# A nanobody against the copper chaperone CopZ

The surface covered by this nanobody combined a helix, a short stretch of strand and nearby loops on CopZ, a copper chaperone from Maribacter.

Target sequence: MKIKALTLLLFIAFISCNSSKKSISSSDKTIVATTNNTAIILIEGMACQEGCANKIQTNLLQIDGIEEATISYEKAKGEVVFNPNKVSSETILKTITNTKVKDYVYTIKNVEIKK

Starting nanobody: QVQLQESGGGLVQAGGSLTLSCAVSGLTSSVKDMGWFRQAPGKEREFVAAIRWGNTNTYYTDSVKGRFTISRDNAKNTVFLQMNSLKPEDTAVYYCAASNNALSRREFRPELFDYWGQGTQVTVSS

A model of the two together, with the target as the first chain:
């Protein structure tokens, strides 16, 4: 809905990845009066947007209960909107750390949950 | 290396229905999101609908909600767009698109899709 910031930005690991670039572009009508929470997660270990961050994002977005997920290599963070009645923040964090890309290791530096 | 081929376009009267198909071939295991876009003459290509390959969640632009349905055939690598209650403003070339990444809702934009079909014309006459 809102969203139209045209792009997602981001972002690019100049040294570890090709010049992928990429990207950046969020509201609310269905009064979902719901209780979706937002996890702001600082993530270490990503080497680029295309290989690492996009894979983590893809894995998260396949989970039932995840409404949105944006993982940014450039900002070293993820923003995940989720329904806590369907998925726990613990599952979100495990999905990040269990994502397999070569031998990279992803670790959670900090998590803030906003209701 | 994903190839997309649309079919099912044509001329239909307002209020009518059409079903578009998109056959997906090549390295299909790499596809995470599929979508339909459309482009009317003189306008930019705009998002219509998307389906998440892994869990079949669906997403629609507001102007087609309740009228269009995106779906897939699990046994075949085919995505469908059922278009009901068609209006003259739905007239456009419709494109099937695929992404190797699952996209957030704000990312359903043409530049974030990796593969495209050649397009099929849908014309809705009044």
């Amino acid at each position: 809905m809102k969203i139209k910031a045209l792009t997602l930005l981001l972002f690019i690991a100049f040294i570890s990845c090709n010049s992928s670039k990429k990207s950046i572009s969020s509201s609310d009508k269905t009064i979902v009066a719901t209780t979706n929470n937002t996890a702001i997660i600082l993530i270490e270990g990503m080497a680029c947007q295309e290989g690492c961050a996009n894979k983590i994002q893809t894995n998260l977005l396949q989970i039932d209960g995840i409404e949105e997920a944006t993982i940014s290599y450039e900002k070293a963070k993820g923003e995940v909107v989720f329904n806590p009645n369907k998925v726990s923040s613990e599952t979100i964090l495990k999905t990040i750390t269990n994502t397999k890309v070569k031998d990279y290791v992803y670790t959670i530096k900090n998590v803030e949950i906003k209701k | 290396q994903v190839q997309l081929q649309e079919s099912g376009g044509g001329l239909v009267q307002a209020g009518g229905s059409l079903t578009l198909s998109c056959a997906v071939s090549g390295l299909t295991s790499s596809v995470k999101d599929m979508g339909w876009f459309r482009q009317a003459p003189g306008k930019e290509r705009e998002f219509v609908a998307a389906i998440r390959w892994g869990n079949t969640n669906t997403y629609y632009t507001d102007s087609v909600k309740g009228r269009f349905t995106i779906s897939r055939d699990n046994a075949k690598n085919t995505v469908f767009l059922q278009m009901n209650s068609l209006k003259p403003e739905d007239t456009a070339v419709y494109y099937c698109a695929a992404s190797n990444n699952a996209l957030s809702r704000r990312e359903f934009r043409p530049e974030l899709f990796d593969y495209w079909g050649q397009g099929t014309q849908v014309t809705v006459s009044s």

All structures and binding effects described here came from computation, not from measurement. Residues are numbered sequentially along each chain, not by an antibody scheme. Each variant was made from the best design so far and compared with it.

## CDR3 along the helix and strand

In silico, the affinity of the L103→I variant declined relative to the starting design. Neither nanobody had a reliably modelled position on the target, so no contact could explain the effect of this small change in CDR3. Leucine was kept.

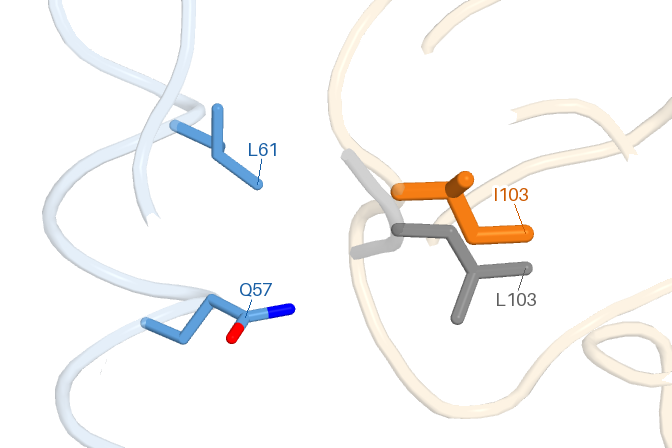
L103→I, with the old side chain in gray, the new one in orange, and target residues Q57 and L61 in blue. Dashes in these pictures mark polar contacts in a single prediction; some don't hold up in repeat predictions, and the text doesn't count them.

After E107→Q, predicted affinity for the target improved. The nanobody now settled into a defined pose, in which its Q107 formed a hydrogen bond with Q57 of the target helix. Glutamine is about the size of glutamate, but it is neutral and can donate hydrogen bonds as well as accept them. Either property may have helped on a surface with acidic residues of its own. This variant became the best design so far.

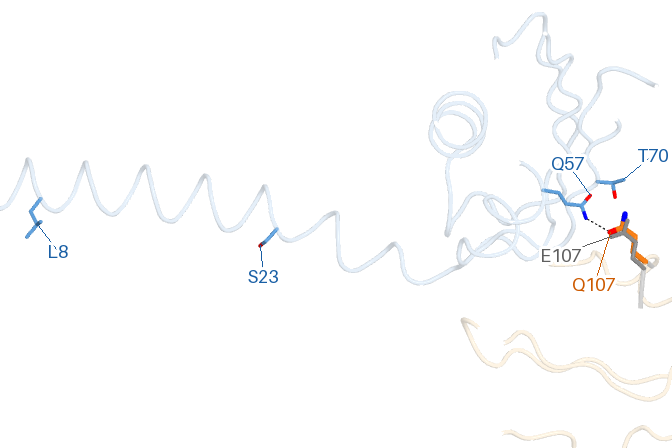
E107→Q, shown with target residues L8, S23, Q57 and T70.

According to the model, L103→E together with Q107→T likely diminished binding by a wide margin. Binder L103 had grazed target Q57 and L61, and binder Q107 had hydrogen-bonded to Q57, but the variant could not be placed with confidence. A charge beside a hydrophobic residue may have been costly, or threonine may have been too short to reach its partner. The two effects could not be separated, and both substitutions were dropped.

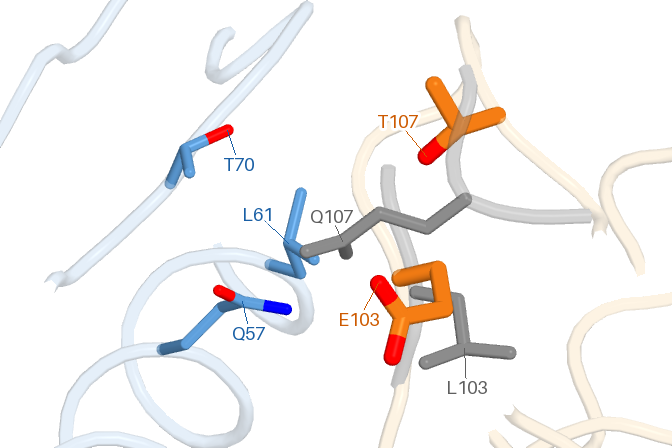
L103→E and Q107→T laid onto the earlier design's pose, with target Q57, L61 and T70.

Modelled engagement of the target by the R105→F variant stayed about the same. Binder R105 had rested against target E68 and hydrogen-bonded to it through the backbone. Phenylalanine made no lasting contact, and the pose shifted. The arginine side chain therefore seemed dispensable, but its replacement offered no gain and R105 stayed.

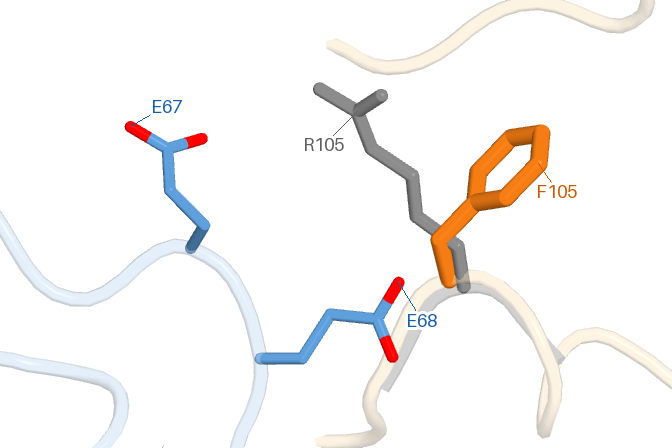
R105→F, shown with target E67 and E68.

## The patch around target T58, L61 and A69

The pairing of R52→K in CDR2 with A102→I in CDR3 was instructive because it severely impaired predicted binding. Binder R52 had only brushed target L61 and Q62. Binder A102 had been more closely involved, nestling against target T58 and L61 while its backbone hydrogen-bonded to Q57 and T58. The variant had no dependable pose. A branched isoleucine could have pushed that backbone away from the helix, although the lysine may also have contributed. Neither was kept.

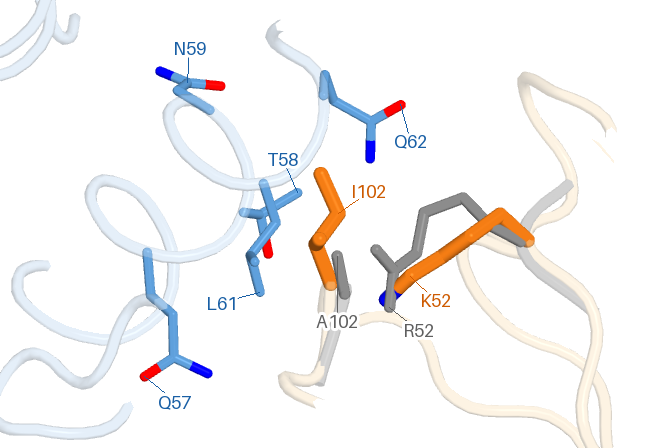
R52→K and A102→I laid onto the earlier design's pose, with target Q57, T58, L61 and Q62.

The computed affinity of the S104→W variant fell far below that of the best design so far. Binder S104 had formed hydrogen bonds with target E68 and the backbone of target A69, and with tryptophan no clear binding position emerged. Serine can bring a hydroxyl very close to a strand, where a large indole probably had no room. Serine was retained.

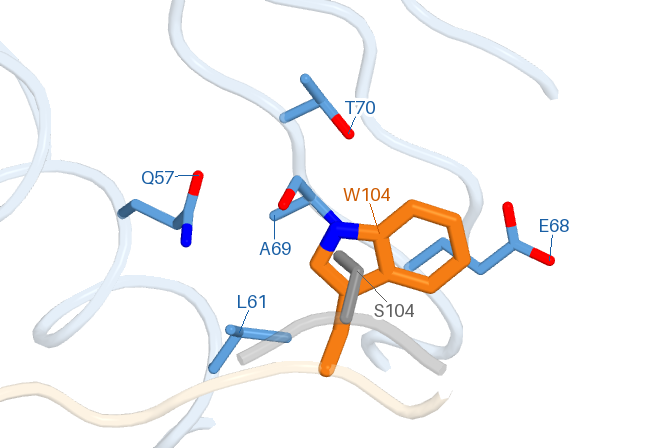
S104→W, shown with target Q57, L61, E68, A69 and T70.

After S104→F, predicted affinity was sharply reduced. Phenylalanine had no polar group to replace the serine's bonds to target E68 and A69, and the pose again became uncertain. The two aromatic substitutions together suggested a need for small size, a hydroxyl or both. This one was also discarded.

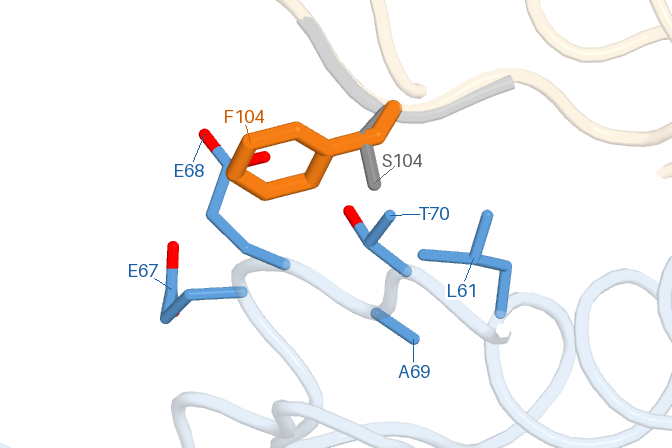
S104→F laid onto the earlier design's pose, with target L61, E68, A69 and T70.

## CDR3 beside the target's E50 loop and helix

The model indicated that N101→Y likely enhanced binding. Binder N101 had lain against target N54. Tyrosine preserved that contact and added a hydrogen bond to the backbone of target E50, plausibly because its ring supplied a packing surface while carrying a hydroxyl beyond the reach of asparagine. Elsewhere, binder R106 gained a hydrogen bond to target T70. Y101 was carried forward alongside Q107.

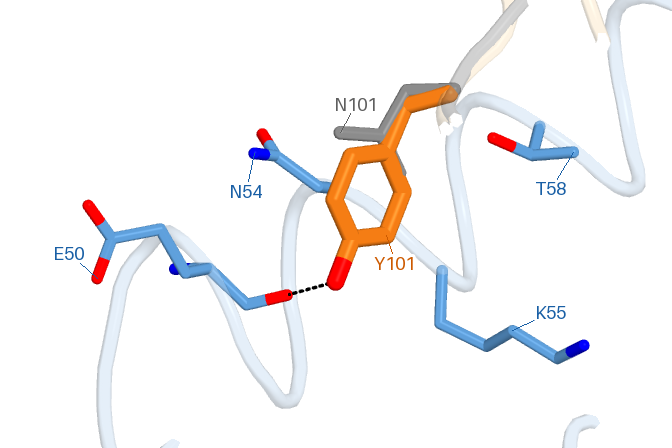
N101→Y, shown with target E50, N54, K55 and T58.

Predicted engagement by the A102→L variant waned drastically. Where alanine had fitted against target T58 and L61, with backbone hydrogen bonds to Q57 and T58, leucine left the nanobody without a convincing pose. This time position 102 alone was responsible. The likely reason was crowding, since extra hydrophobic surface helps only where there is space for it. Alanine stayed.

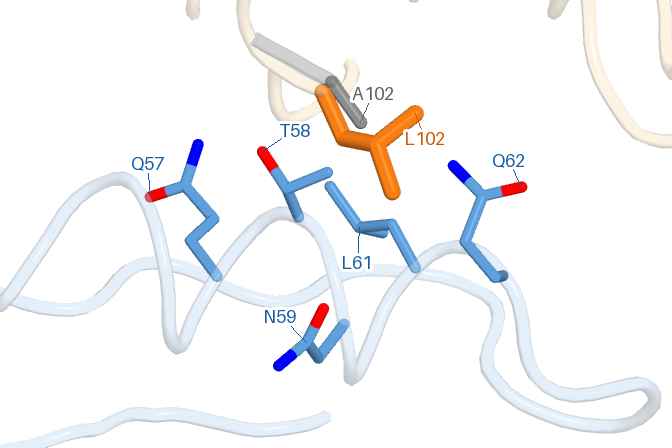
A102→L laid onto the earlier design's pose, with target Q57, T58, L61 and Q62.

A102→S combined with S104→R merited attention because it greatly impaired modelled binding. Binder A102 had held the helix at Q57, T58 and L61, and binder S104 had bonded to the backbone of target A69. No reliable arrangement survived their replacement. Arginine might seem a natural partner for the nearby target E68, but it may have been too bulky, or serine at 102 may have suited the helix less well than a plain methyl group. The cause remained unresolved, and both were rejected.

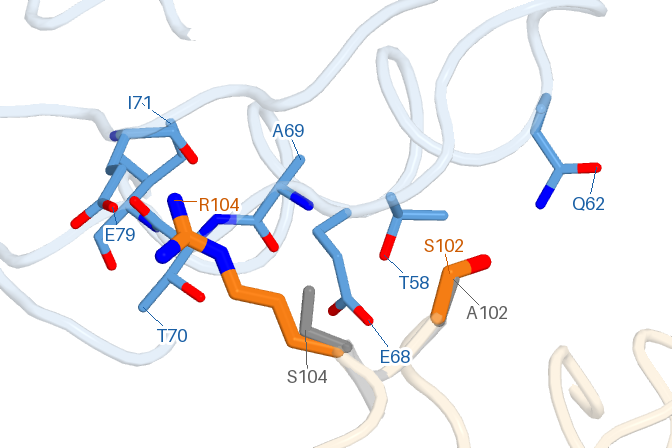
A102→S and S104→R laid onto the earlier design's pose, with target T58, Q62, E68, A69 and T70.

## Around the target's acidic E68 and E50

In silico, the R106→Y variant lost affinity relative to the best design so far. The arginine's hydrogen bond to target T70 gave way to a glancing contact between tyrosine and target E68, and the nanobody shifted. Binder R105 gained packing and a salt bridge with E68, but binder D114 came close to the like charge of target E50. That repulsion and the lost bond may have outweighed the gain. The tyrosine was not adopted.

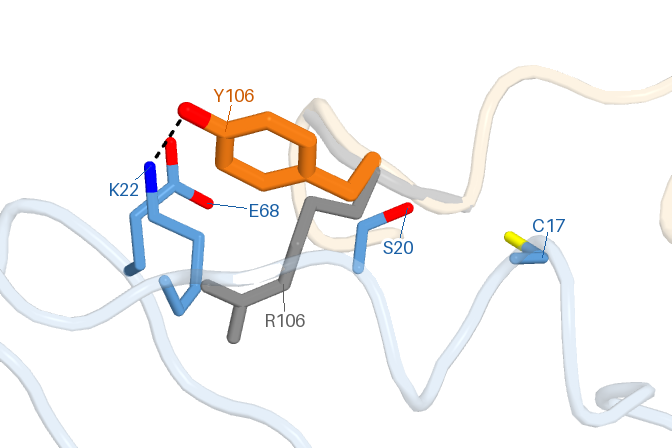
R106→Y with the old binder laid onto the new pose, showing target C17, S20, K22 and E68.

After N100→K and R106→S were made together, computed affinity improved. Neither asparagine nor lysine at binder position 100 touched the target consistently. At 106, the hydrogen bond to target T70 was exchanged for a faint contact with target E68, against which binder S104 now packed. These contacts did not clearly explain the improvement, and neither substitution could be credited alone. Both were carried forward.

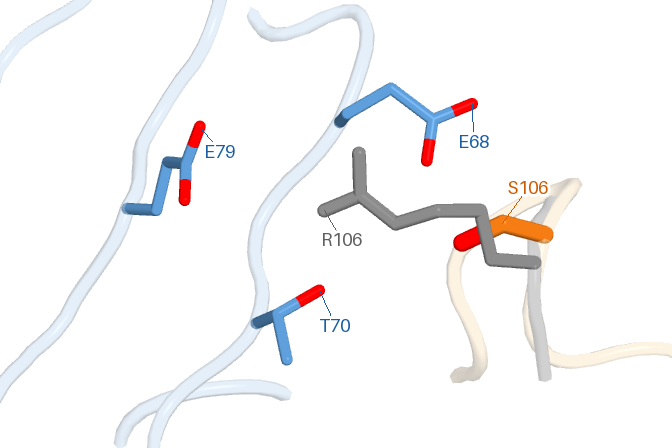
R106→S, shown with target E68, T70 and E79.

## The CDR loops over the helix

By the model's account, K32→N in CDR1 with W53→T in CDR2 likely enhanced binding. Little changed at the substituted positions: residue 32 still leaned on target T58, and residue 53 still had no stable contact. The pose moved, however. Binder R52 now pressed against target Q62, binder N55 hydrogen-bonded to the Q62 backbone, and binder K100 formed a salt bridge with target E50. One or both of the smaller side chains may have let the nanobody seat itself better, with other residues making the new contacts. The pair was kept.

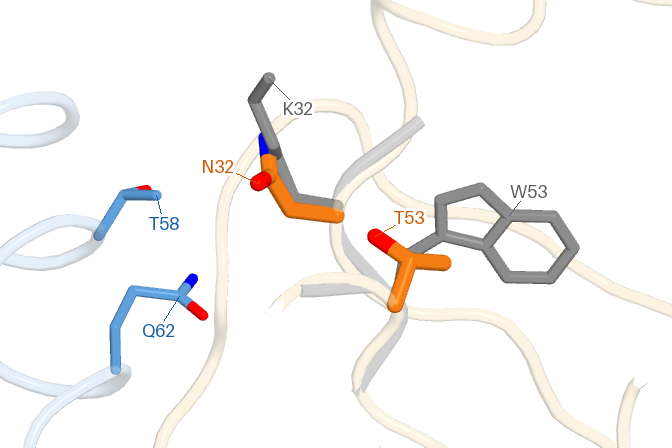
K32→N and W53→T with the old binder laid onto the new pose, showing target T58 and Q62.

With T28→I in CDR1 and L103→F in CDR3, predicted engagement of the target waned. Binder residue 28 had no persistent contact in either form. Phenylalanine at 103 skimmed target Q57 and L61, as leucine had, and also grazed N54. The pose shifted, breaking the hydrogen bonds from the binder's S106 backbone to target E68 and from binder Q107 to target Q57. Binder D114 also approached the negative charge of target E50. Both substitutions were set aside.

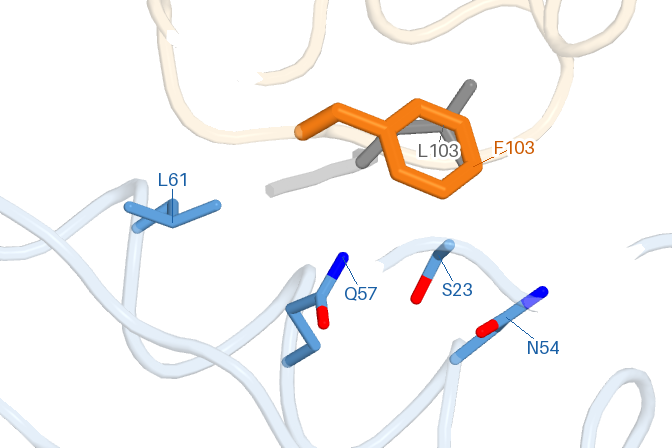
L103→F, shown with target S23, N54, Q57 and L61.

L103→F on its own was informative because it too impaired predicted binding. The ring made the same light contacts, the pose shifted, and the same hydrogen bonds from binder S106 and Q107 disappeared. Phenylalanine was thus sufficient for a loss, without T28→I or the approach of like charges. It apparently displaced useful neighbours while adding little packing of its own, and leucine was retained.

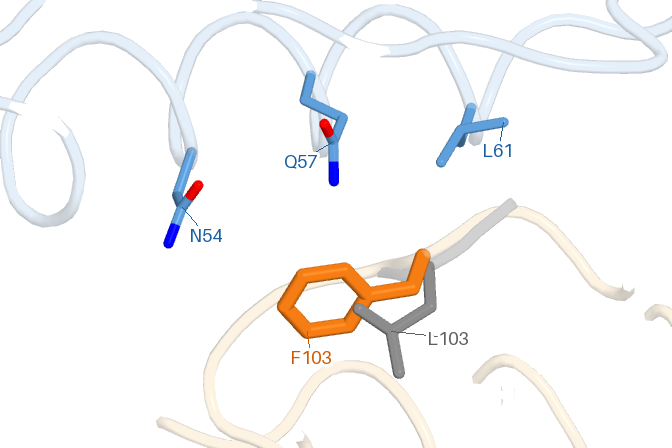
L103→F, shown with target N54, Q57 and L61.

## The whole interface

The best design overall carried K32→N, W53→T, N100→K, N101→Y, R106→S and E107→Q. It was predicted to bind far better than the starting nanobody, and its interface was modelled with confidence.

Final nanobody: QVQLQESGGGLVQAGGSLTLSCAVSGLTSSVNDMGWFRQAPGKEREFVAAIRTGNTNTYYTDSVKGRFTISRDNAKNTVFLQMNSLKPEDTAVYYCAASKYALSRSQFRPELFDYWGQGTQVTVSS

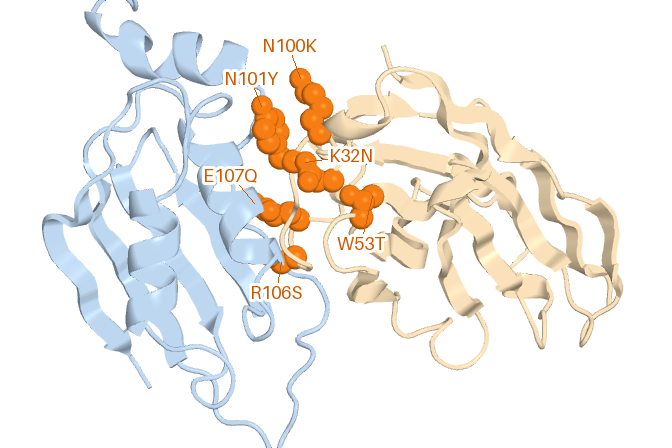
The final complex, with the target in pale blue, the binder in pale orange, and side chains that differ from the start as orange spheres.

The predictions favored a binder whose CDR3 spanned the target's helix and strand, with small residues at the closest points. Alanine suited position 102, against target T58 and L61, and serine suited position 104, bonded to target E68 and A69. Between them, leucine was preferred at 103 despite its light contacts. Longer hydrogen-bonding side chains were favored on either side, with tyrosine at 101 reaching the target's E50 backbone and glutamine at 107 reaching target Q57.

Supporting contacts were mostly polar, though their separate contributions were not established. Binder K100 paired with target E50, and binder S106 bonded to target E68 while resting on target I24. In CDR2, R52 and N55 held the backbone of the target helix, while D62 of the binder framework bonded to target S27.

The predictions argued against bulk at 102 or 104, isoleucine or phenylalanine at 103, tyrosine at 106 and glutamate at 107. More tentatively, they also disfavored poses that brought binder D114 close to target E50.